# Minibinder substitutions against Bacteroidales serine acetyltransferase

Target, serine acetyltransferase: MIQTKEDLRLYLEKDKQALGITRKRPCLVGDDIWKFEIALRYHEYLTNVNGGGVTRLIRRKFWGFLHHYFGIRLGFSIPINVFDYGLRINHYGTIVVNTKARIGKWCDIHACVNIGESLDKKAPCLGDNCWIGPGAKLFGGITIGNGVMIGAGSVVNKSFTENNITIVGVPARKIKDTGDPYHRV

Starting binder, 91 residues: GPQDAARLLDEMLAEWPRVRREDKMEHFYAMAGVFETEEFQALSLDEGIRLMLQVLKVAGPAEGARYFEGYADSPELSPEVRAEIRRLIAQ

Predicted structure:
Amino acid sequence: MIQTKEDLRLYLEKDKQALGITRKRPCLVGDDIWKFEIALRYHEYLTNVNGGGVTRLIRRKFWGFLHHYFGIRLGFSIPINVFDYGLRINHYGTIVVNTKARIGKWCDIHACVNIGESLDKKAPCLGDNCWIGPGAKLFGGITIGNGVMIGAGSVVNKSFTENNITIVGVPARKIKDTGDPYHRV
Amino acid sequence: GPQDAARLLDEMLAEWPRVRREDKMEHFYAMAGVFETEEFQALSLDEGIRLMLQVLKVAGPAEGARYFEGYADSPELSPEVRAEIRRLIAQ
Repeated sequence: MIQTKEDLRLYLEKDKQALGITRKRPCLVGDDIWKFEIALRYHEYLTNVNGGGVTRLIRRKFWGFLHHYFGIRLGFSIPINVFDYGLRINHYGTIVVNTKARIGKWCDIHACVNIGESLDKKAPCLGDNCWIGPGAKLFGGITIGNGVMIGAGSVVNKSFTENNITIVGVPARKIKDTGDPYHRV
Repeated sequence: GPQDAARLLDEMLAEWPRVRREDKMEHFYAMAGVFETEEFQALSLDEGIRLMLQVLKVAGPAEGARYFEGYADSPELSPEVRAEIRRLIAQ
């Protein structure tokens, strides 16, 4: 969670690294996901920081607006404080994440993913280095381990706390003792 | 000082029409970055809102002015900034 200016710098750097970007600033055409992630992180920082002076609230409104603006255009319903640093969003397209969800560092996520609550009013908790395939649906108060690869179109309605596995299917089942081949450190 | 941040933003806004299309987003993010400097944070609330509204008005997206709607009647702000909020929202 971003709580200091130093946290903000770390998250921005790690997200940029996760996206494979070496440029200093986003381009007009392209980089739309990076633009979204920049606004997400400033919005998190300005929401979480203690203090920040009289300008904190107006800066939060400005970055909160950009977070919403780029989110709408890309199809991202991604709240603040859900993803740890090193977020890689692979493509524009609808992604919906519940505010109660918690996802660790170096998440690699694809389009058409839903991470939501169920009737238990709880949302998923995922570890570090998870790879979430396009169309995956995760819901309820489930726990997912580190380095878990979730296959395209999977419905994950129970916990898989073992690390470095692949789960696939409707409903999801473990199919391999190997995780994300694109693991980041 | 704080007026250095205001002057820099005013200059960057004045340059906006001449910024090449492929460079406009870089220029926009550079202006938004000034909001996070210590110099900007030392500005009054009134001056800070004025500058943010000018960035939204000139560089867009102008619909962001709606996020400042709650300040349209704030006695902390100058009559000029309050009026500008109302004008931009009405567009």

The target site combines a helical surface, including Ile58, Arg59, Phe62, Trp63, Phe65 and Tyr69, with loop residues Arg25 to Leu28. All structures and outcomes here are computed predictions, not laboratory measurements. Each trial alters the binder that is the running best, initially the starting design.

## Trial 1

Q: Binder Tyr29 touches target Lys35, Ile38 and Trp63, while binder Met52 meets target Ile58, Arg59 and Phe62. What does Y29E + M52I do?

A: Predicted affinity rises, and both substitutions enter the running best. Glu29 forms a salt bridge with target Arg25, while Ile52 keeps methionine's partners. Either the charge pair or the more rigid isoleucine could explain the gain.

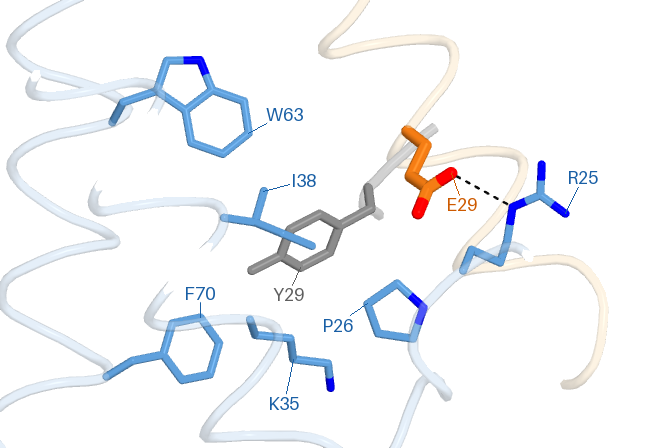
Y29E near target Arg25 and Trp63, with the old side chain gray, the new orange and target residues blue. The close-ups each come from a single predicted structure, whose polar contacts are dashed; a bond that most other predictions lack is treated as absent in the text.

## Trial 2

Q: Binder Met25 touches target Leu28, and binder Glu36 pairs with target Arg59 and hydrogen-bonds to Lys5. How does M25E + E36F fare?

A: It scores far below the running best, with no reliable placement. Losing the salt bridge or putting charge beside a leucine may be responsible.

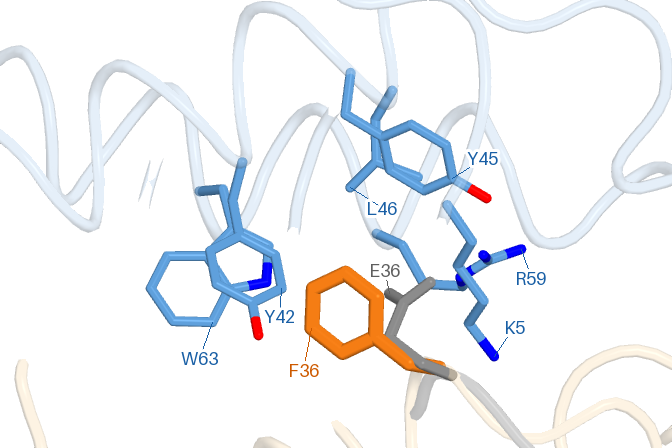
E36F overlaid on the earlier pose, near target Lys5 and Arg59.

## Trial 3

Q: Binder Phe40 rests against target Thr55 and Arg59, and binder Pro61 against target Phe65, Leu66 and Tyr69. What follows from F40Y + P61M?

A: Predicted affinity is essentially unchanged, so the running best stays. Both new residues keep the same partners, probably because one remains aromatic and the other nonpolar.

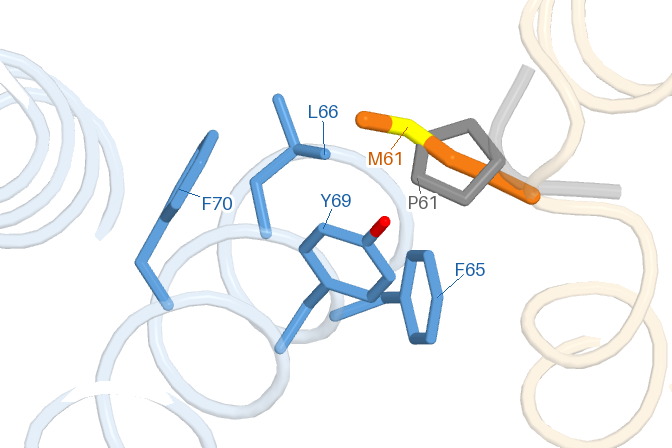
P61M beside target Phe65, Leu66 and Tyr69.

## Trial 4

Q: E29Q + F40Y + P61D alters the binder's contacts with target Arg25, Arg59 and the Phe65 patch, respectively. What happens?

A: Predicted affinity falls sharply, and the pose is uncertain. Since F40Y is tolerated in trial 3, suspicion falls on aspartate against a hydrophobic patch, or glutamine's inability to form a salt bridge.

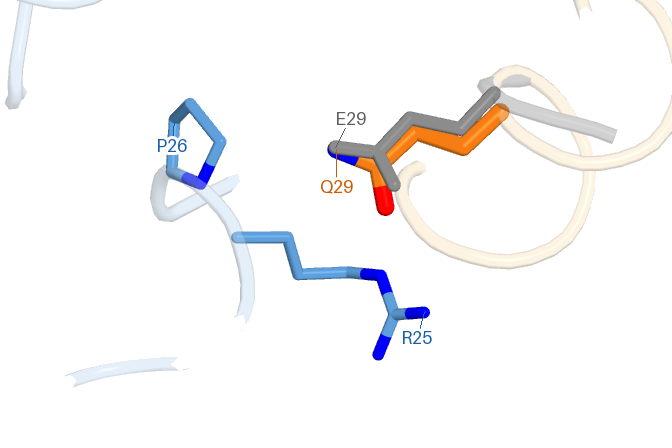
E29Q overlaid on the earlier pose, near target Arg25 and Pro26.

## Trial 5

Q: Binder Glu26 pairs with target Arg25, and binder Gln41 touches target Arg59. What does E26Q + Q41E do?

A: It scores about level and is not kept. Gln26 still touches Arg25 but loses the salt bridge. Glu41 bridges to target Lys5 and Arg59 and gains a backbone hydrogen bond with Val54. Gain and loss may cancel.

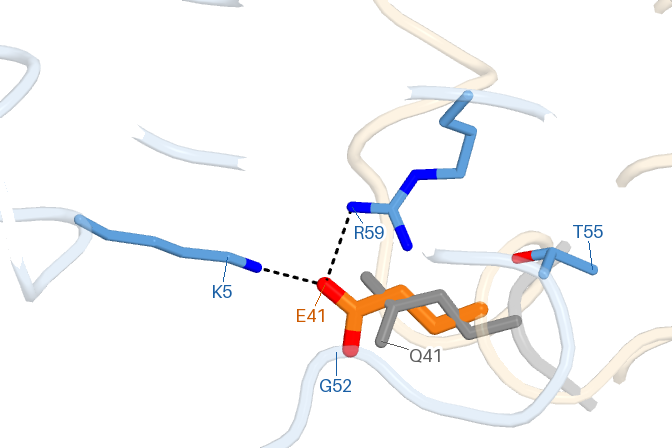
Q41E near target Lys5 and Arg59.

## Trial 6

Q: Binder Glu36 pairs with target Arg59, while binder Leu56 and Glu63 both touch target Phe65. How does E36I + L56Y + E63L compare?

A: It is far inferior by the score, without a dependable pose. As in trial 2, removing Glu36's charge is a plausible cause, though tyrosine may also crowd the interface.

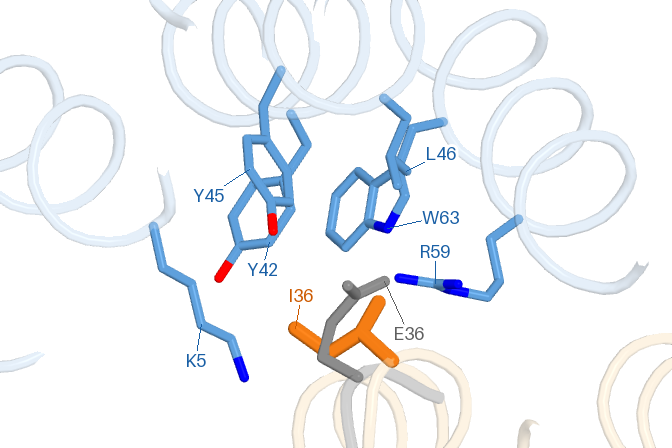
E36I overlaid on the earlier pose, near target Arg59 and Trp63.

## Trial 7

Q: Binder Glu15 has no consistent partner, whereas binder Ile52 sits against target Ile58, Arg59 and Phe62. What comes of E15A + I52F?

A: The pair is predicted to impair binding severely, and no convincing complex emerges. A space that accepts methionine or isoleucine may be too tight for a ring, although E15A could also contribute.

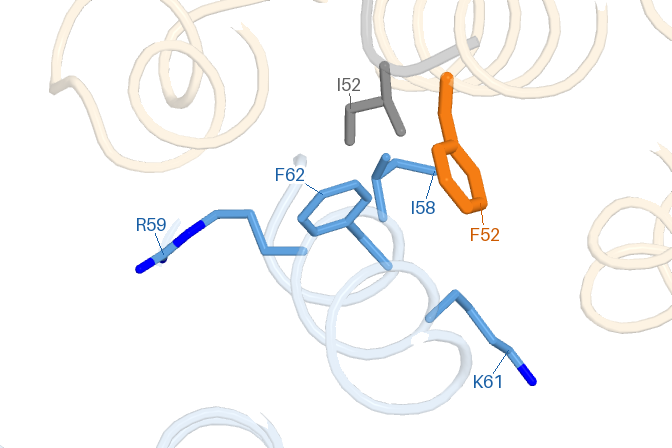
I52F beside target Ile58, Arg59 and Phe62.

## Trial 8

Q: Binder Phe35 lies against target Phe62, binder Gln41 meets target Arg59, and binder Leu43 grazes target Val54 and Thr55. What about F35V + Q41E + L43K?

A: It scores far below the running best and cannot be placed reliably. Q41E is tolerated in trial 5, so the short valine or the added positive charge seems likelier to blame.

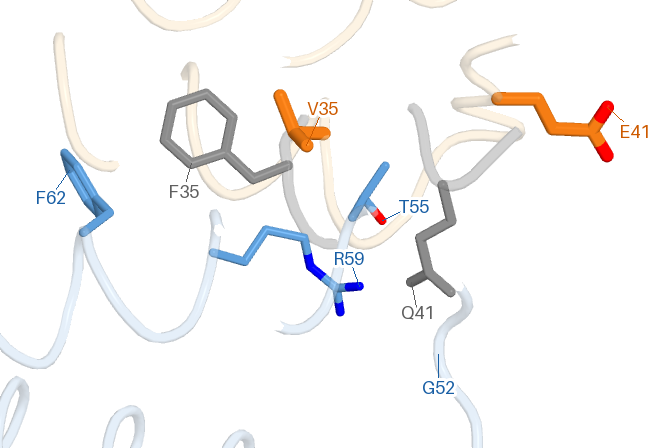
F35V + Q41E overlaid on the earlier pose, near target Arg59 and Phe62.

## Trial 9

Q: Binder Met25 touches target Leu28, and binder Tyr67 contacts target Lys61, Phe65 and His68. How does M25N + Y67H fare?

A: Predicted affinity falls. Asn25 adds hydrogen bonds to the target backbone at Pro26 and Cys27, but His67 retains only Phe65, and binder Glu29 loses its salt bridge. The new bonds apparently fail to repay those losses.

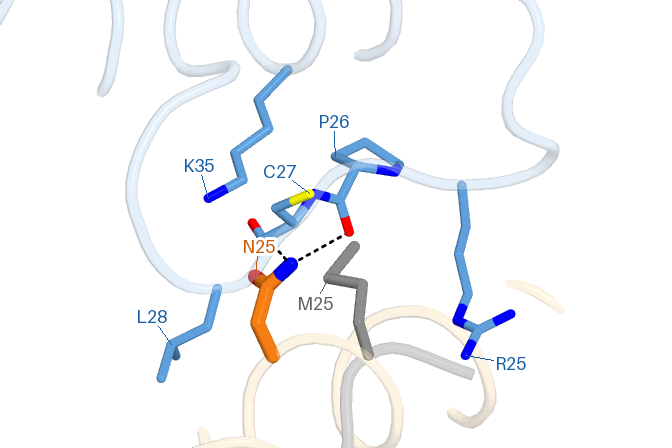
M25N beside target Pro26, Cys27 and Leu28.

## Trial 10

Q: Binder Met25 meets target Leu28, while binder Phe35 and Leu56 share target Phe62. What does M25L + F35E + L56E do?

A: Predicted affinity falls steeply, leaving the pose unresolved. Burying two carboxylates against an aromatic surface is probably costly, since they must shed water.

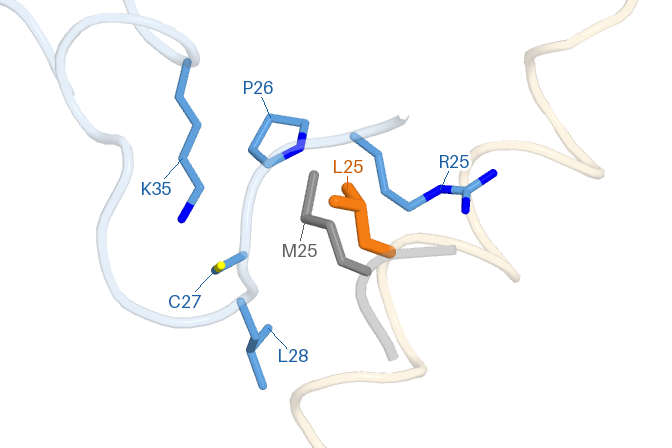
M25L overlaid on the earlier pose, near target Cys27 and Leu28.

## Trial 11

Q: F35A + F40H replaces the binder rings that touch target Phe62, Thr55 and Arg59. What is the effect?

A: The variant is far inferior by the score and lacks a trustworthy pose. Alanine is much smaller and histidine more polar, so either could weaken hydrophobic packing.

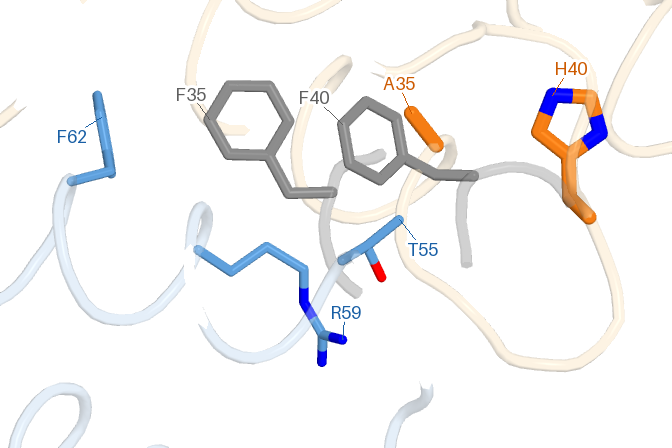
F35A + F40H overlaid on the earlier pose, near target Thr55, Arg59 and Phe62.

## Trial 12

Q: Binder Glu26 pairs with target Arg25, while binder Phe35 and, marginally, Val55 touch target Phe62. How does E26Y + F35L + V55K compare?

A: It scores far below the running best, with no clear binding mode. A lost salt bridge, reduced packing or lysine's charge near Phe62 could each contribute.

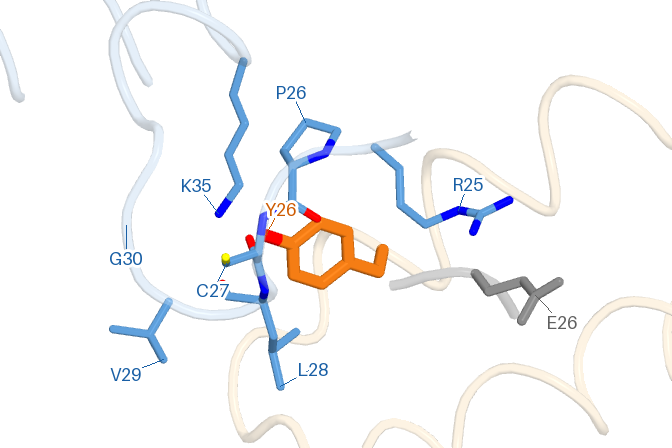
E26Y overlaid on the earlier pose, near target Arg25 and Leu28.

## Trial 13

Q: Binder Val55 brushes target Phe62, and binder Leu56 spans target Phe62 and Phe65. What follows from V55A + L56F?

A: It is predicted to impair binding greatly. Ala55 makes no lasting contact, Phe56 keeps only Phe65, and binder Phe35 loses its backbone hydrogen bond to target Arg59. The bulkier ring may shift the binder out of position.

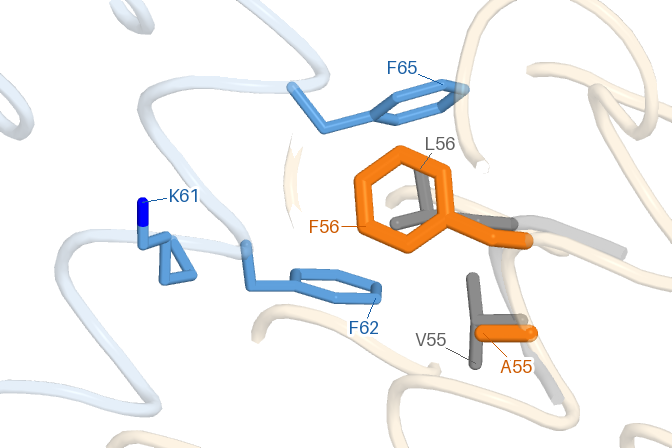
V55A + L56F near target Phe62 and Phe65, with the old binder overlaid on the new pose.

## Trial 14

Q: Binder Ala32 faces target Trp63, and binder Leu45 touches target Ile58. What does A32L + L45M do?

A: Predicted affinity falls a long way, and placement is unreliable. Leucine may not fit where alanine approaches tryptophan closely, but neither substitution is tested alone.

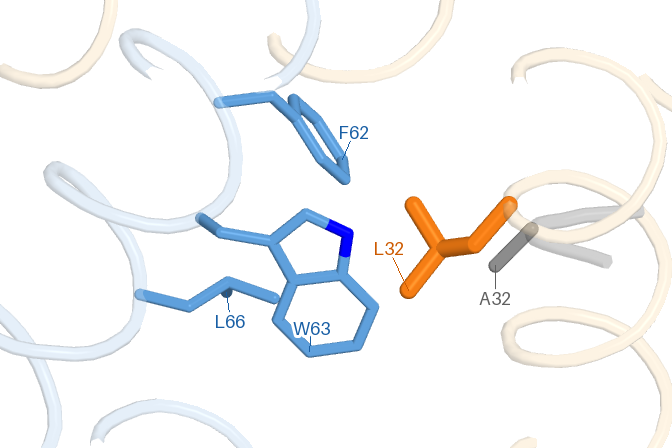
A32L beside target Phe62, Trp63 and Leu66.

## Trial 15

Q: Binder Phe40 contacts target Thr55 and Arg59, and binder Phe68 contacts target Ile58 and Lys61. How does F40L + F68Y fare?

A: By the score it is far inferior, with no settled pose. Position 40 may need a large ring, or the hydroxyl of Tyr68 may be buried without a partner.

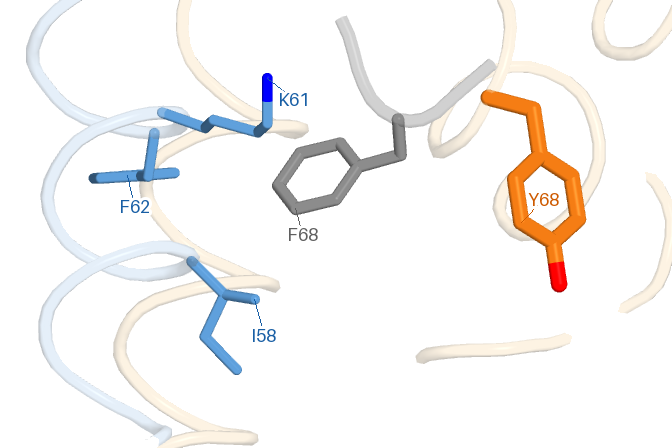
F68Y overlaid on the earlier pose, near target Ile58 and Lys61.

## Trial 16

Q: Binder Phe35 contacts target Arg59 and Phe62, and binder Pro61 meets the target's Phe65 patch. What about F35L + P61M?

A: Predicted affinity holds about steady, and the running best stays. Both residues retain their partners, though binder Glu29 loses its salt bridge. Leucine seems sufficient at position 35, which points toward E26Y or V55K in trial 12.

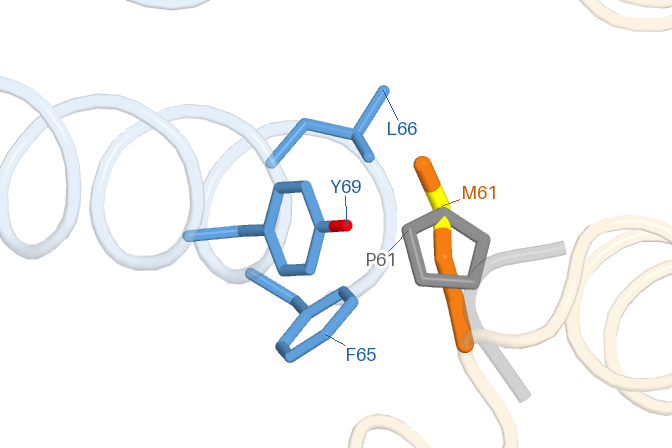
P61M against target Phe65, Leu66 and Tyr69.

## Trial 17

Q: Binder Glu29 pairs with target Arg25, binder Gly33 has no regular partner, and binder Pro61 meets the target's Phe65 patch. What does E29F + G33E + P61M do?

A: It is predicted to improve binding and becomes the running best. Phe29 contacts target Arg25, Pro26, Lys35, Ile38, Trp63 and Phe70, while Glu33 takes over pairing with Arg25. Met61 keeps proline's partners and appears in two neutral variants, so the gain probably comes from positions 29 and 33, though neither is isolated.

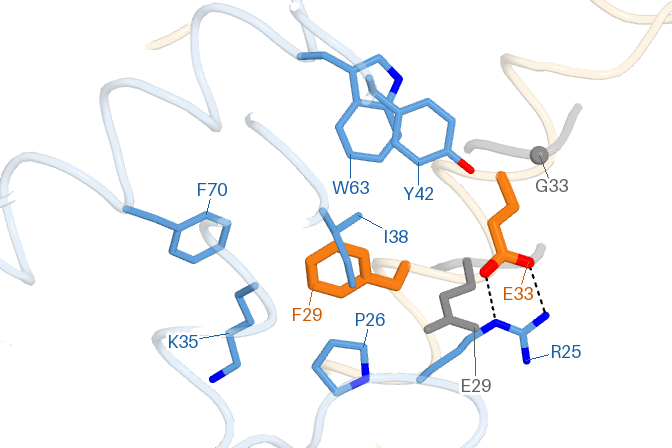
E29F + G33E near target Arg25, Ile38, Trp63 and Phe70.

## What this target wants

The best design comes from trial 17, carries Y29F + G33E + M52I + P61M and scores far above the start: GPQDAARLLDEMLAEWPRVRREDKMEHFFAMAEVFETEEFQALSLDEGIRLILQVLKVAGMAEGARYFEGYADSPELSPEVRAEIRRLIAQ

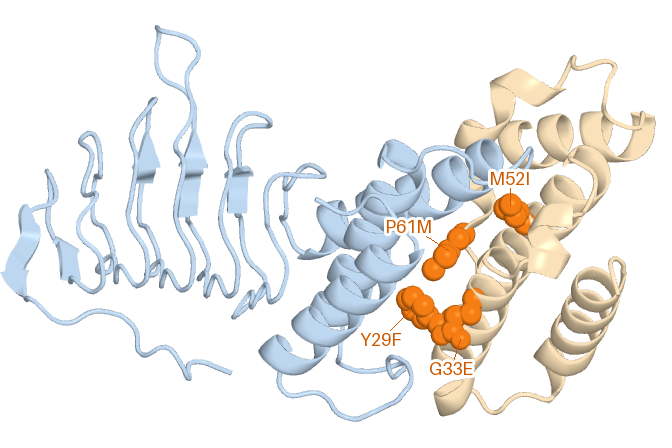
The final complex, with the target pale blue, the binder pale orange and side chains that differ from the start as orange spheres.

The predictions favor a closely fitted hydrophobic face. Binder Phe29 and the small Ala32 cover target Trp63. Target Phe62 suits phenylalanine or leucine at binder position 35 and aliphatic residues at 52 and 56, while the Phe65 patch accepts proline or methionine at 61. Binder Leu45, Ile49, Phe68 and Tyr71 surround target Ile58, and binder Tyr67 lies against target Lys61 and Phe65.

They also favor acidic partners for the target's arginines: binder Glu33 for Arg25 and binder Glu36 for Arg59, with phenylalanine or tyrosine alongside at position 40. Because the substitutions come in groups, the cautions are inferences: avoid removing Glu36's charge, adding charge at binder positions 35, 55, 56 or 61, enlarging 32, 52 or 56, or shrinking 35 below leucine.